The target is a bacterial pyridoxamine 5'-phosphate oxidase family protein.

Target sequence: MLSDAQYPAANLNPHECWKLLGGTTQGRLAVSVHNKPDIFPVEFHAQNGKILVRTPQGEMLVELTINPSVAFEANGRSETSAWTVVVQGTARELQNWSEIDTAEQKAQRPWTPTAKGSFVEIVPTGITGRRRPIYAQEDAQE

Starting binder sequence: GLKELVERFRKYKENNKEELEFFKRKAAKVAKNLGSPENRELYGFTLILVERTRERLKQYEEKLEELEKEYEEEKKRN

A model of the two together, with the target as the first chain:
């Protein structure tokens, strides 16, 4: 294995990106209307090569209806590394009750009980990710 | 079971009512300043969301009516 000093941040392939997204539920959705960007913290589930988001505020849904082109970001860390994944895509509001009920009933990760609002599905047009090592202070010289 | 399903759809209906009220209030607030082209656009899209949310409420009402009838029938068979 390369030492920590020789192991810089690395690009992740799409499979690794989706695997990392599958293990976390908090992210950020970037939108824009008339060249004015906005960022919303969102709860999400990655599944079937798509991102399912619960809109925490109706304002986000208005902006997505005006311009469905979005970027999504999530990050996380283990004891030895930190990662970031960005997904570009197109947002679509779930409208049919059977789609919505399926979205509510995800088996492994229930939605936060206080979350309300519409479901939005992000259909990806691109995915990128990076991972870099993390050092504890005592471990920085290894 | 049917009881849990009925309770789940009742919650969907109630949450959808709250969202409908949010978009109605937003539309009313934006309507106070329609001299701005940006506000006219925002108003139009907010009204689209009022209609989508109202339509989704109708779906929940119809589905819940079906589920409640099924649950009452299940109770009579026991």
């Amino acid at each position: 294995m390369l030492s920590d000093a020789q192991y810089p941040a690395a690009n992740l392939n799409p499979h690794e990106c989706w695997k990392l997204l599958g293990g976390t539920t908090q992210g950020r959705l970037a939108v824009s209307v008339h060249n004015k960007p906005d960022i919303f913290p969102v709860e999400f589930h990655a599944q079937n090569g798509k991102i399912l988001v619960r809109t925490p505020q109706g304002e986000m849904l208005v902006e997505l209806t005006i311009n469905p082109s979005v970027a999504f970001e999530a990050n996380g860390r283990s004891e030895t590394s930190a990662w970031t994944v960005v997904v570009q895509g197109t947002a679509r509001e779930l409208q049919n009750w059977s789609e919505i009920d399926t979205a509510e009933q995800k088996a492994q990760r229930p939605w936060t009980p206080t979350a309300k609002g519409s479901f939005v599905e992000i259909v990806p047009t691109g995915i990128t990710g990076r991972r870099r090592p993390i050092y504890a202070q005592e471990d920085a010289q290894e | 079971g049917l009881k849990e399903l009925v309770e789940r759809f009742r919650k969907y209906k109630e949450n959808n009512k709250e969202e409908l009220e949010f978009f109605k209030r937003k539309a009313a607030k934006v309507a106070k300043n329609l001299g701005s082209p940006e506000n006219r656009e925002l108003y139009g899209f907010t009204l689209i969301l009022v209609e989508r949310t109202r339509e989704r409420l109708k779906q929940y009402e119809e589905k819940l009516e079906e589920l409640e009838k099924e649950y009452e029938e299940e109770k009579k068979r026991n």

All structures and outcomes here are computer predictions, and none was measured.

The first mutant combined F23→W, L49→N and R56→K in the binder, and it ranked far lower than the starting design, which remained the reference. No reliable complex emerged. Originally, F23 on the binder's first helix and L49 on its second had shared a hydrophobic patch at the target's L61 and V62, while R56 had paired with the target's E93 and hydrogen-bonded to its Q95 and S118. Any of the edits could have been responsible.

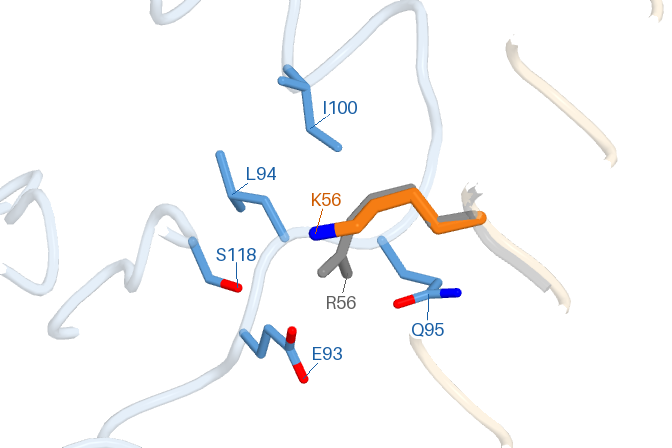
R56→K laid onto the earlier design's pose near target E93, Q95 and S118, with the old side chain gray, the new one orange and target residues blue. In every panel, a dashed line is a polar contact in that particular model; the text counts only contacts that most of the models share.

E18→M, L42→N and R52→I came next and also ranked far lower, with no dependable placement on the target. The binder's E18 had formed a salt bridge with target K116, and its R52 another with target E93; methionine and isoleucine can form neither. L42 had only grazed the target's V62.

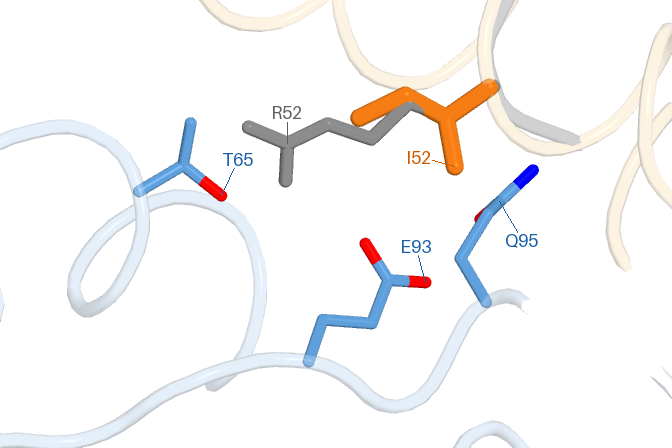
R52→I laid onto the earlier design's pose, beside target T65, E93 and Q95.

With E19→D, F45→L and R56→Y, the ranking fell far below the reference. The binding arrangement was again uncertain, so I can only describe what was replaced: a hydrogen-bond partner for target S118, an aromatic ring against target T65 and I66, and the arginine facing target E93.

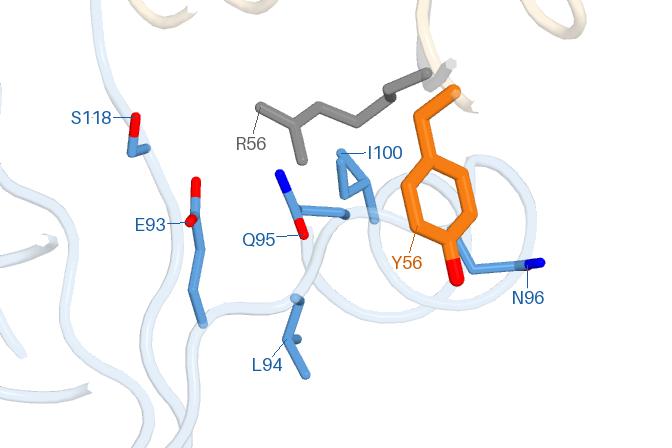
R56→Y among target E93, Q95, I100 and S118.

A mutant carrying F23→L, L49→Y and R56→P ranked far lower and gave no trustworthy complex. It reshaped both binder side chains covering the target's L61 and V62. It also put a proline in the second helix, which may have distorted the backbone besides removing the arginine.

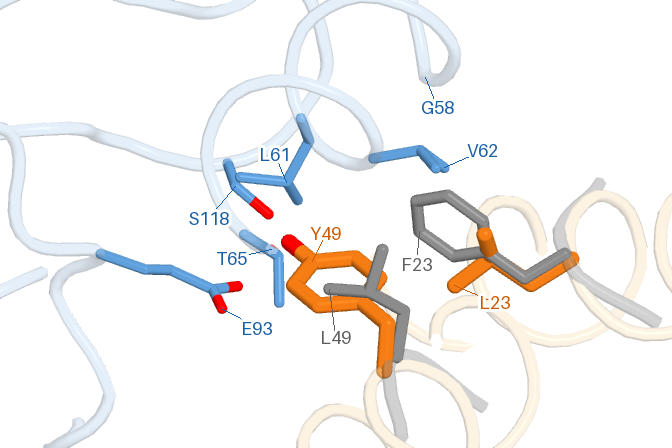
L49→Y and F23→L laid onto the earlier design's pose, near target G58, L61, V62 and T65.

E19→K, F22→G and R56→V together ranked far lower. The binder's new K19 formed a salt bridge with target E93, whose charge had sat uncomfortably close to the old glutamate. But glycine gave up F22's contact with target G58, and valine kept only a nonpolar contact with target Q95 in place of R56's polar network. Those losses plausibly outweighed the new charge pair.

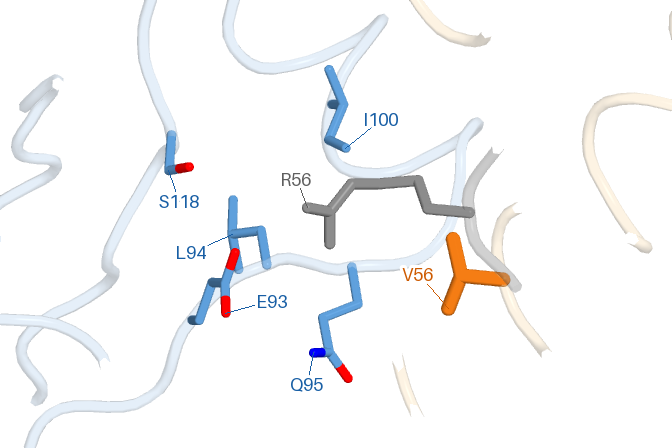
R56→V with target E93, Q95, I100 and S118.

The single edit F9→M ranked about level with the reference and was not kept. On the binder's first helix, phenylalanine had lain against target W97 and D101, and methionine retained only the tryptophan contact. Apparently this position did not need an aromatic ring.

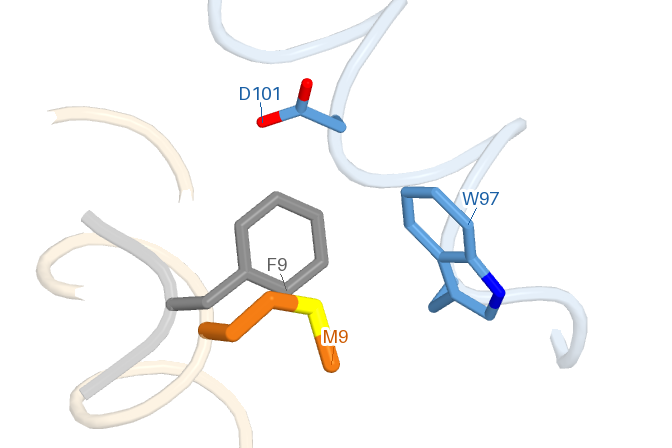
F9→M beside target W97 and D101.

Next, E41→K, F45→Y and Y60→H, all on the second helix, ranked lower. Lysine lost the glutamate's hydrogen bond to target H34, and tyrosine reached target I66 but no longer T65. Histidine stayed against target W97, although the binder's neighboring Q59 slipped off that ring. The cost could not be assigned to one edit.

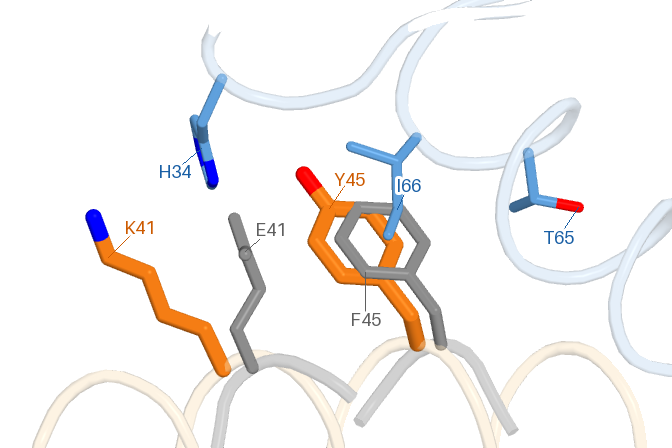
F45→Y and E41→K near target H34, T65 and I66.

E19→L on its own ranked higher and became the reference. Glutamate had hydrogen-bonded to target S118, but at the price of lying near the negative charge of target E93. Leucine nestled against the target's L61, G117 and S118, while the binder's Y12 shifted from target D101 toward I100 and F119. The likely lesson is that removing the repulsion and adding hydrophobic contact was worth more than the hydrogen bond. The earlier aspartate would have kept that repulsion, and the lysine had come with other losses.

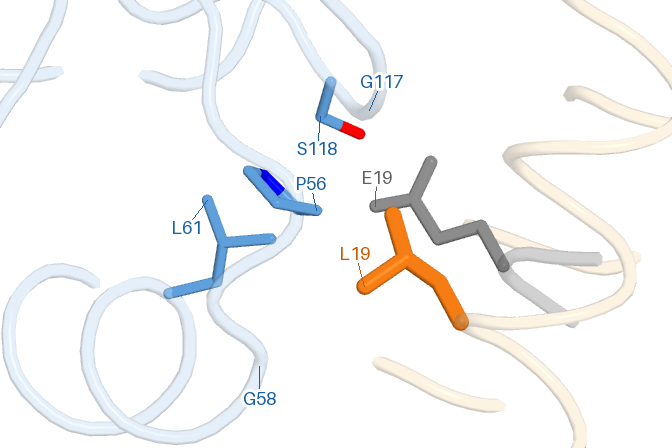
E19→L with target L61, G117 and S118.

K26→L, also alone, ranked lower. This lysine on the first helix had done double duty, with its charged tip paired to target E59 and its hydrocarbon stem lying along target V62. Leucine lost the salt bridge and only brushed the valine, suggesting that the site needed both reach and positive charge.

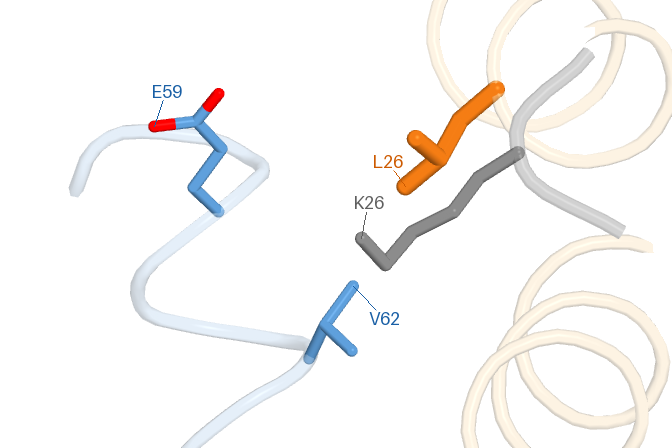
K26→L beside target E59 and V62.

The combination of F9→A, N15→S and E55→D ranked higher, and all three edits were carried forward. Even alanine still touched target W97. Serine gave up the asparagine's hydrogen bond to target R54 but kept its contacts with the K116–G117 loop, including a hydrogen bond to the G117 backbone. Aspartate came faintly into contact with target Q95, where glutamate had had no lasting partner. Elsewhere, the binder's Q59 gained a hydrogen bond to the target's Q95 backbone, and its L67 reached target W97. Smaller side chains may have allowed a closer fit, but no edit was tested separately.

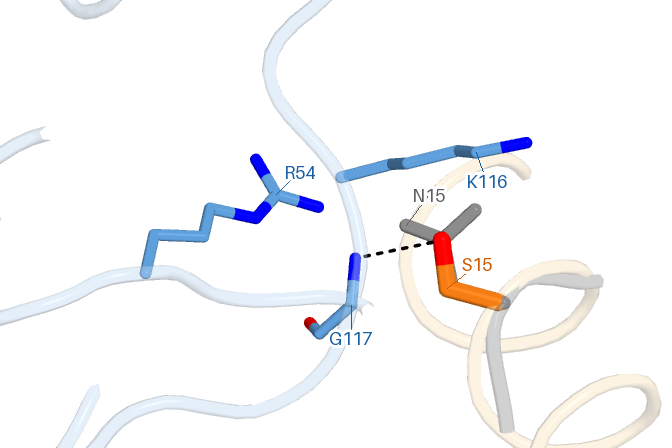
N15→S with target R54, K116 and G117.

S15→I, K26→A and I48→M sent the ranking far lower. Isoleucine still touched target G117 but lost the serine's hydrogen bond, and alanine left target E59 and V62 altogether. Methionine added only a glancing contact with target T65, from a position that had been idle. The binder's E18 also lost its salt bridge to target K116, so the first helix seemed to have loosened along much of its length.

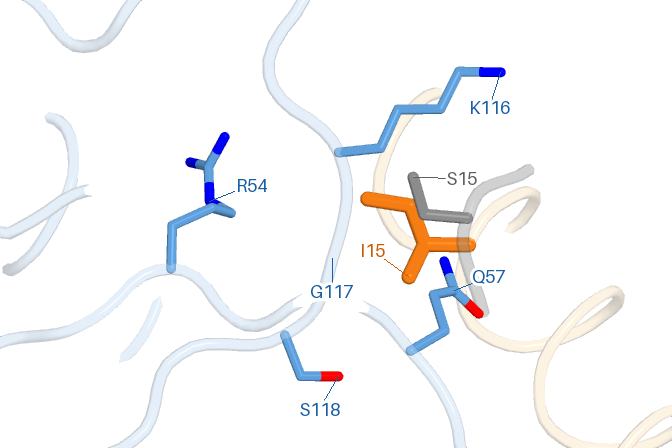
S15→I near target R54, K116, G117 and S118.

The mutant with K11→E, F23→L and R56→L ranked lower. Glutamate found a salt bridge with target R54, where lysine had only skimmed target P113. However, L23 scarcely reached target V62, whereas phenylalanine had spanned G58, L61 and V62. L56 rested against target Q95 and N96 without the arginine's salt bridge or hydrogen bond. Again, a new charge pair appeared unable to make up for losses elsewhere.

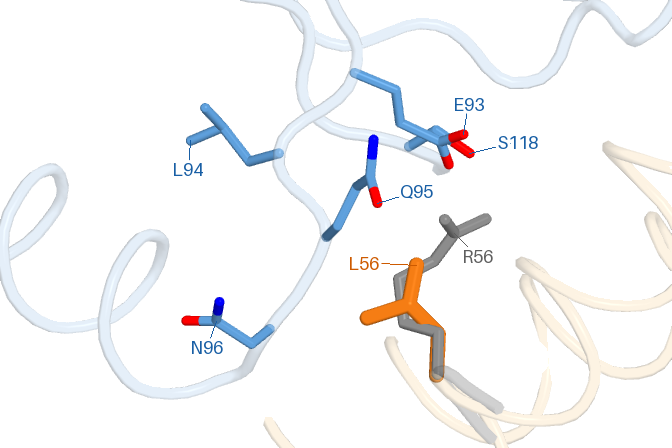
R56→L among target E93, Q95, N96 and S118.

E18→R, F23→Y and F45→E ranked far lower, and no convincing complex was predicted. Chemistry offers several possible reasons. Arginine would face the like charge of target K116, tyrosine would bring a hydroxyl to the target's L61–V62 patch, and glutamate would put a charge where phenylalanine had covered target I66.

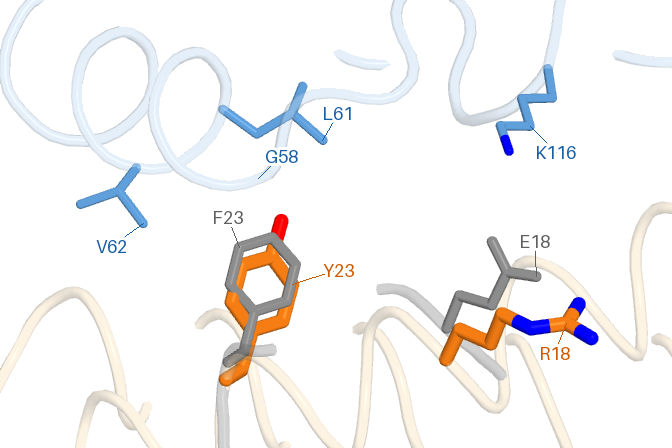
F23→Y and E18→R with target G58, L61, V62 and K116.

A far lower ranking also followed E41→R, R56→N and Y60→Q. Like lysine before it, arginine at 41 lost the hydrogen bond to target H34. Asparagine still hydrogen-bonded to target Q95 but dropped the salt bridge to E93, which the binder's R52 took up. Glutamine lost the tyrosine's contacts with target W97 and I100. The second helix had thus given up contacts at both ends of its binding face.

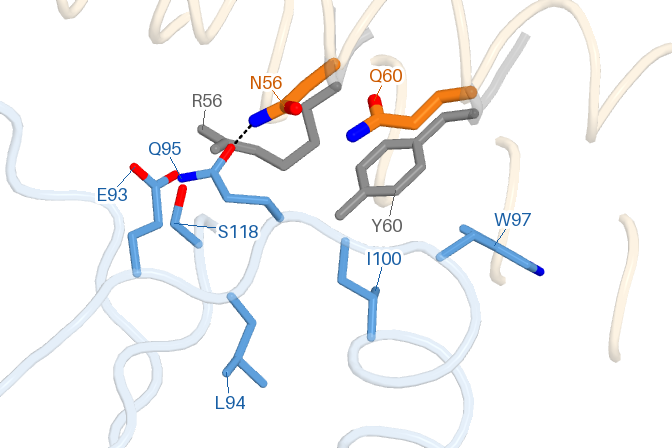
R56→N and Y60→Q near target E93, Q95, W97 and I100.

R52→H by itself ranked far lower. In this reference, the binder's R52 made a backbone hydrogen bond with target Q95, which dwindled to a faint touch with histidine, and the binder's L67 came away from target W97. These modest changes did not fully explain so large a drop. Arginine's length, or its charge near target E93, may have mattered, which would also fit the earlier isoleucine mutant.

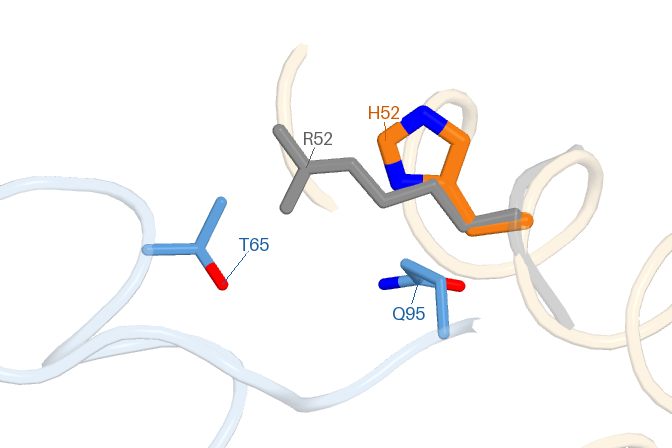
R52→H beside target T65 and Q95.

K63→V left the ranking essentially unchanged, so the reference stayed as it was. Lysine and valine on the second helix both leaned against target W97, which suggested that the contact depended on hydrocarbon and had little use for the charge.

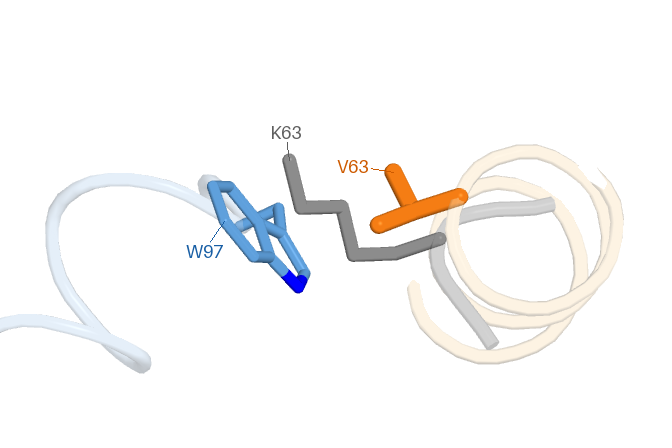
K63→V beside target W97.

K11→S, Y60→I and K63→V together ranked higher and became the reference. Serine hydrogen-bonded to target R54, replacing the lysine's slight contact with target P113, and the binder's R8 gained a salt bridge to target E104. I60 and V63 both lay against target W97, though position 60 no longer reached target I100. Since K63→V alone had been neutral, the gain probably came from one of the other edits or from the combination.

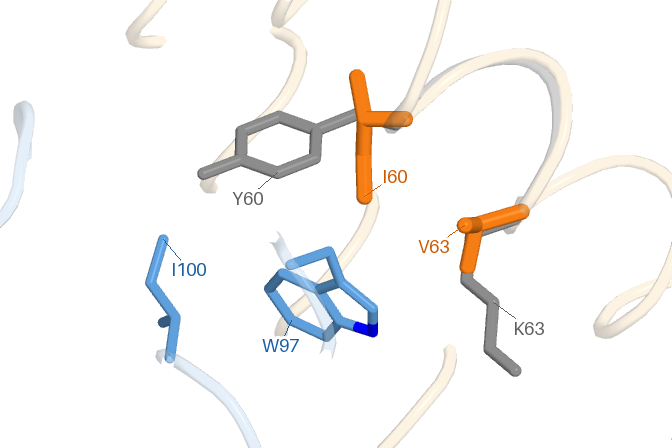
Y60→I and K63→V with target W97 and I100.

S11→N, S15→E and F45→W ranked lower. Asparagine lost the serine's hydrogen bond to target R54. Glutamate at 15 paired with that arginine and kept the bond to the target's G117 backbone, but the binder's E18 lost its salt bridge to target K116. Tryptophan covered target T65 and I66 as phenylalanine had. With gains and losses so mixed, the contacts did not single out a cause.

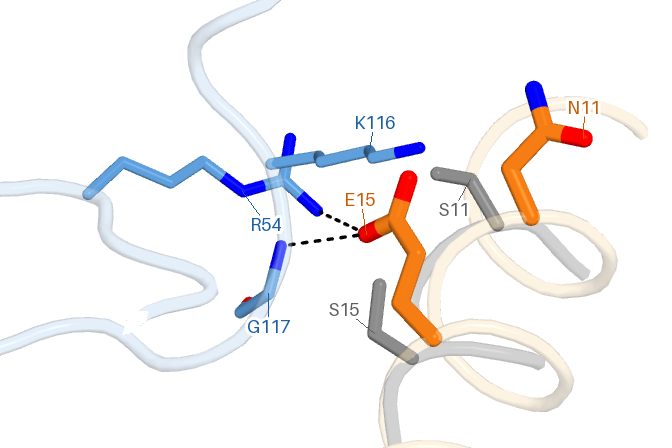
S15→E and S11→N near target R54, K116 and G117.

The best design overall therefore carried F9→A, K11→S, N15→S, E19→L, E55→D, Y60→I and K63→V. It ranked far higher than the start, with a confidently predicted interface.

Final binder sequence: GLKELVERARSYKESNKELLEFFKRKAAKVAKNLGSPENRELYGFTLILVERTRDRLKQIEEVLEELEKEYEEEKKRN

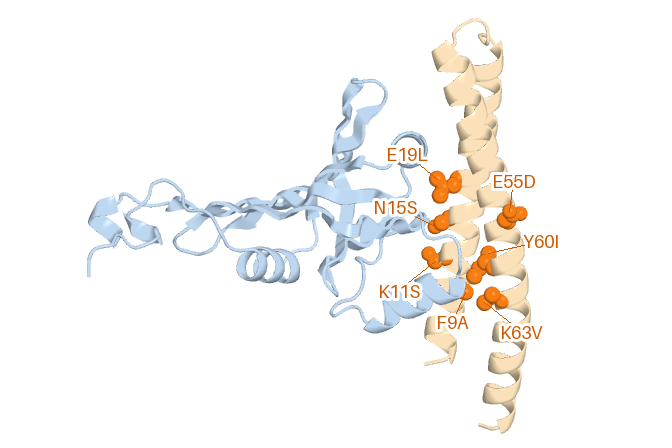
The whole final complex, with the target pale blue, the binder pale orange and side chains that differ from the start as orange spheres.

So what did this target want from a binder? The predictions favored hydrophobic cover for the target helix running from G58 to I66, supplied by the binder's L19, F22, F23, F45 and L49. Leucine in place of glutamate at 19 was the one gain traced to a single edit. Around target W97, modest nonpolar side chains at binder positions 9, 60 and 63 sufficed, alongside Y12. Serines at 11 and 15 suited target R54 and the G117 backbone.

They also favored keeping the binder's charged partners: R8 for target D101 and E104, E18 for K116, K26 for E59, E41 for H34, R52 beside Q95, and R56 for E93 and Q95. The evidence was most direct for K26 and R52, each changed alone. Every mutant that replaced F23, F45 or R56 ranked lower, though always with other edits present.

The choices to avoid, on these predictions, were an acid at 19 next to target E93, a shorter, uncharged side chain at 26 or 52, and any new salt bridge bought at the expense of established contacts.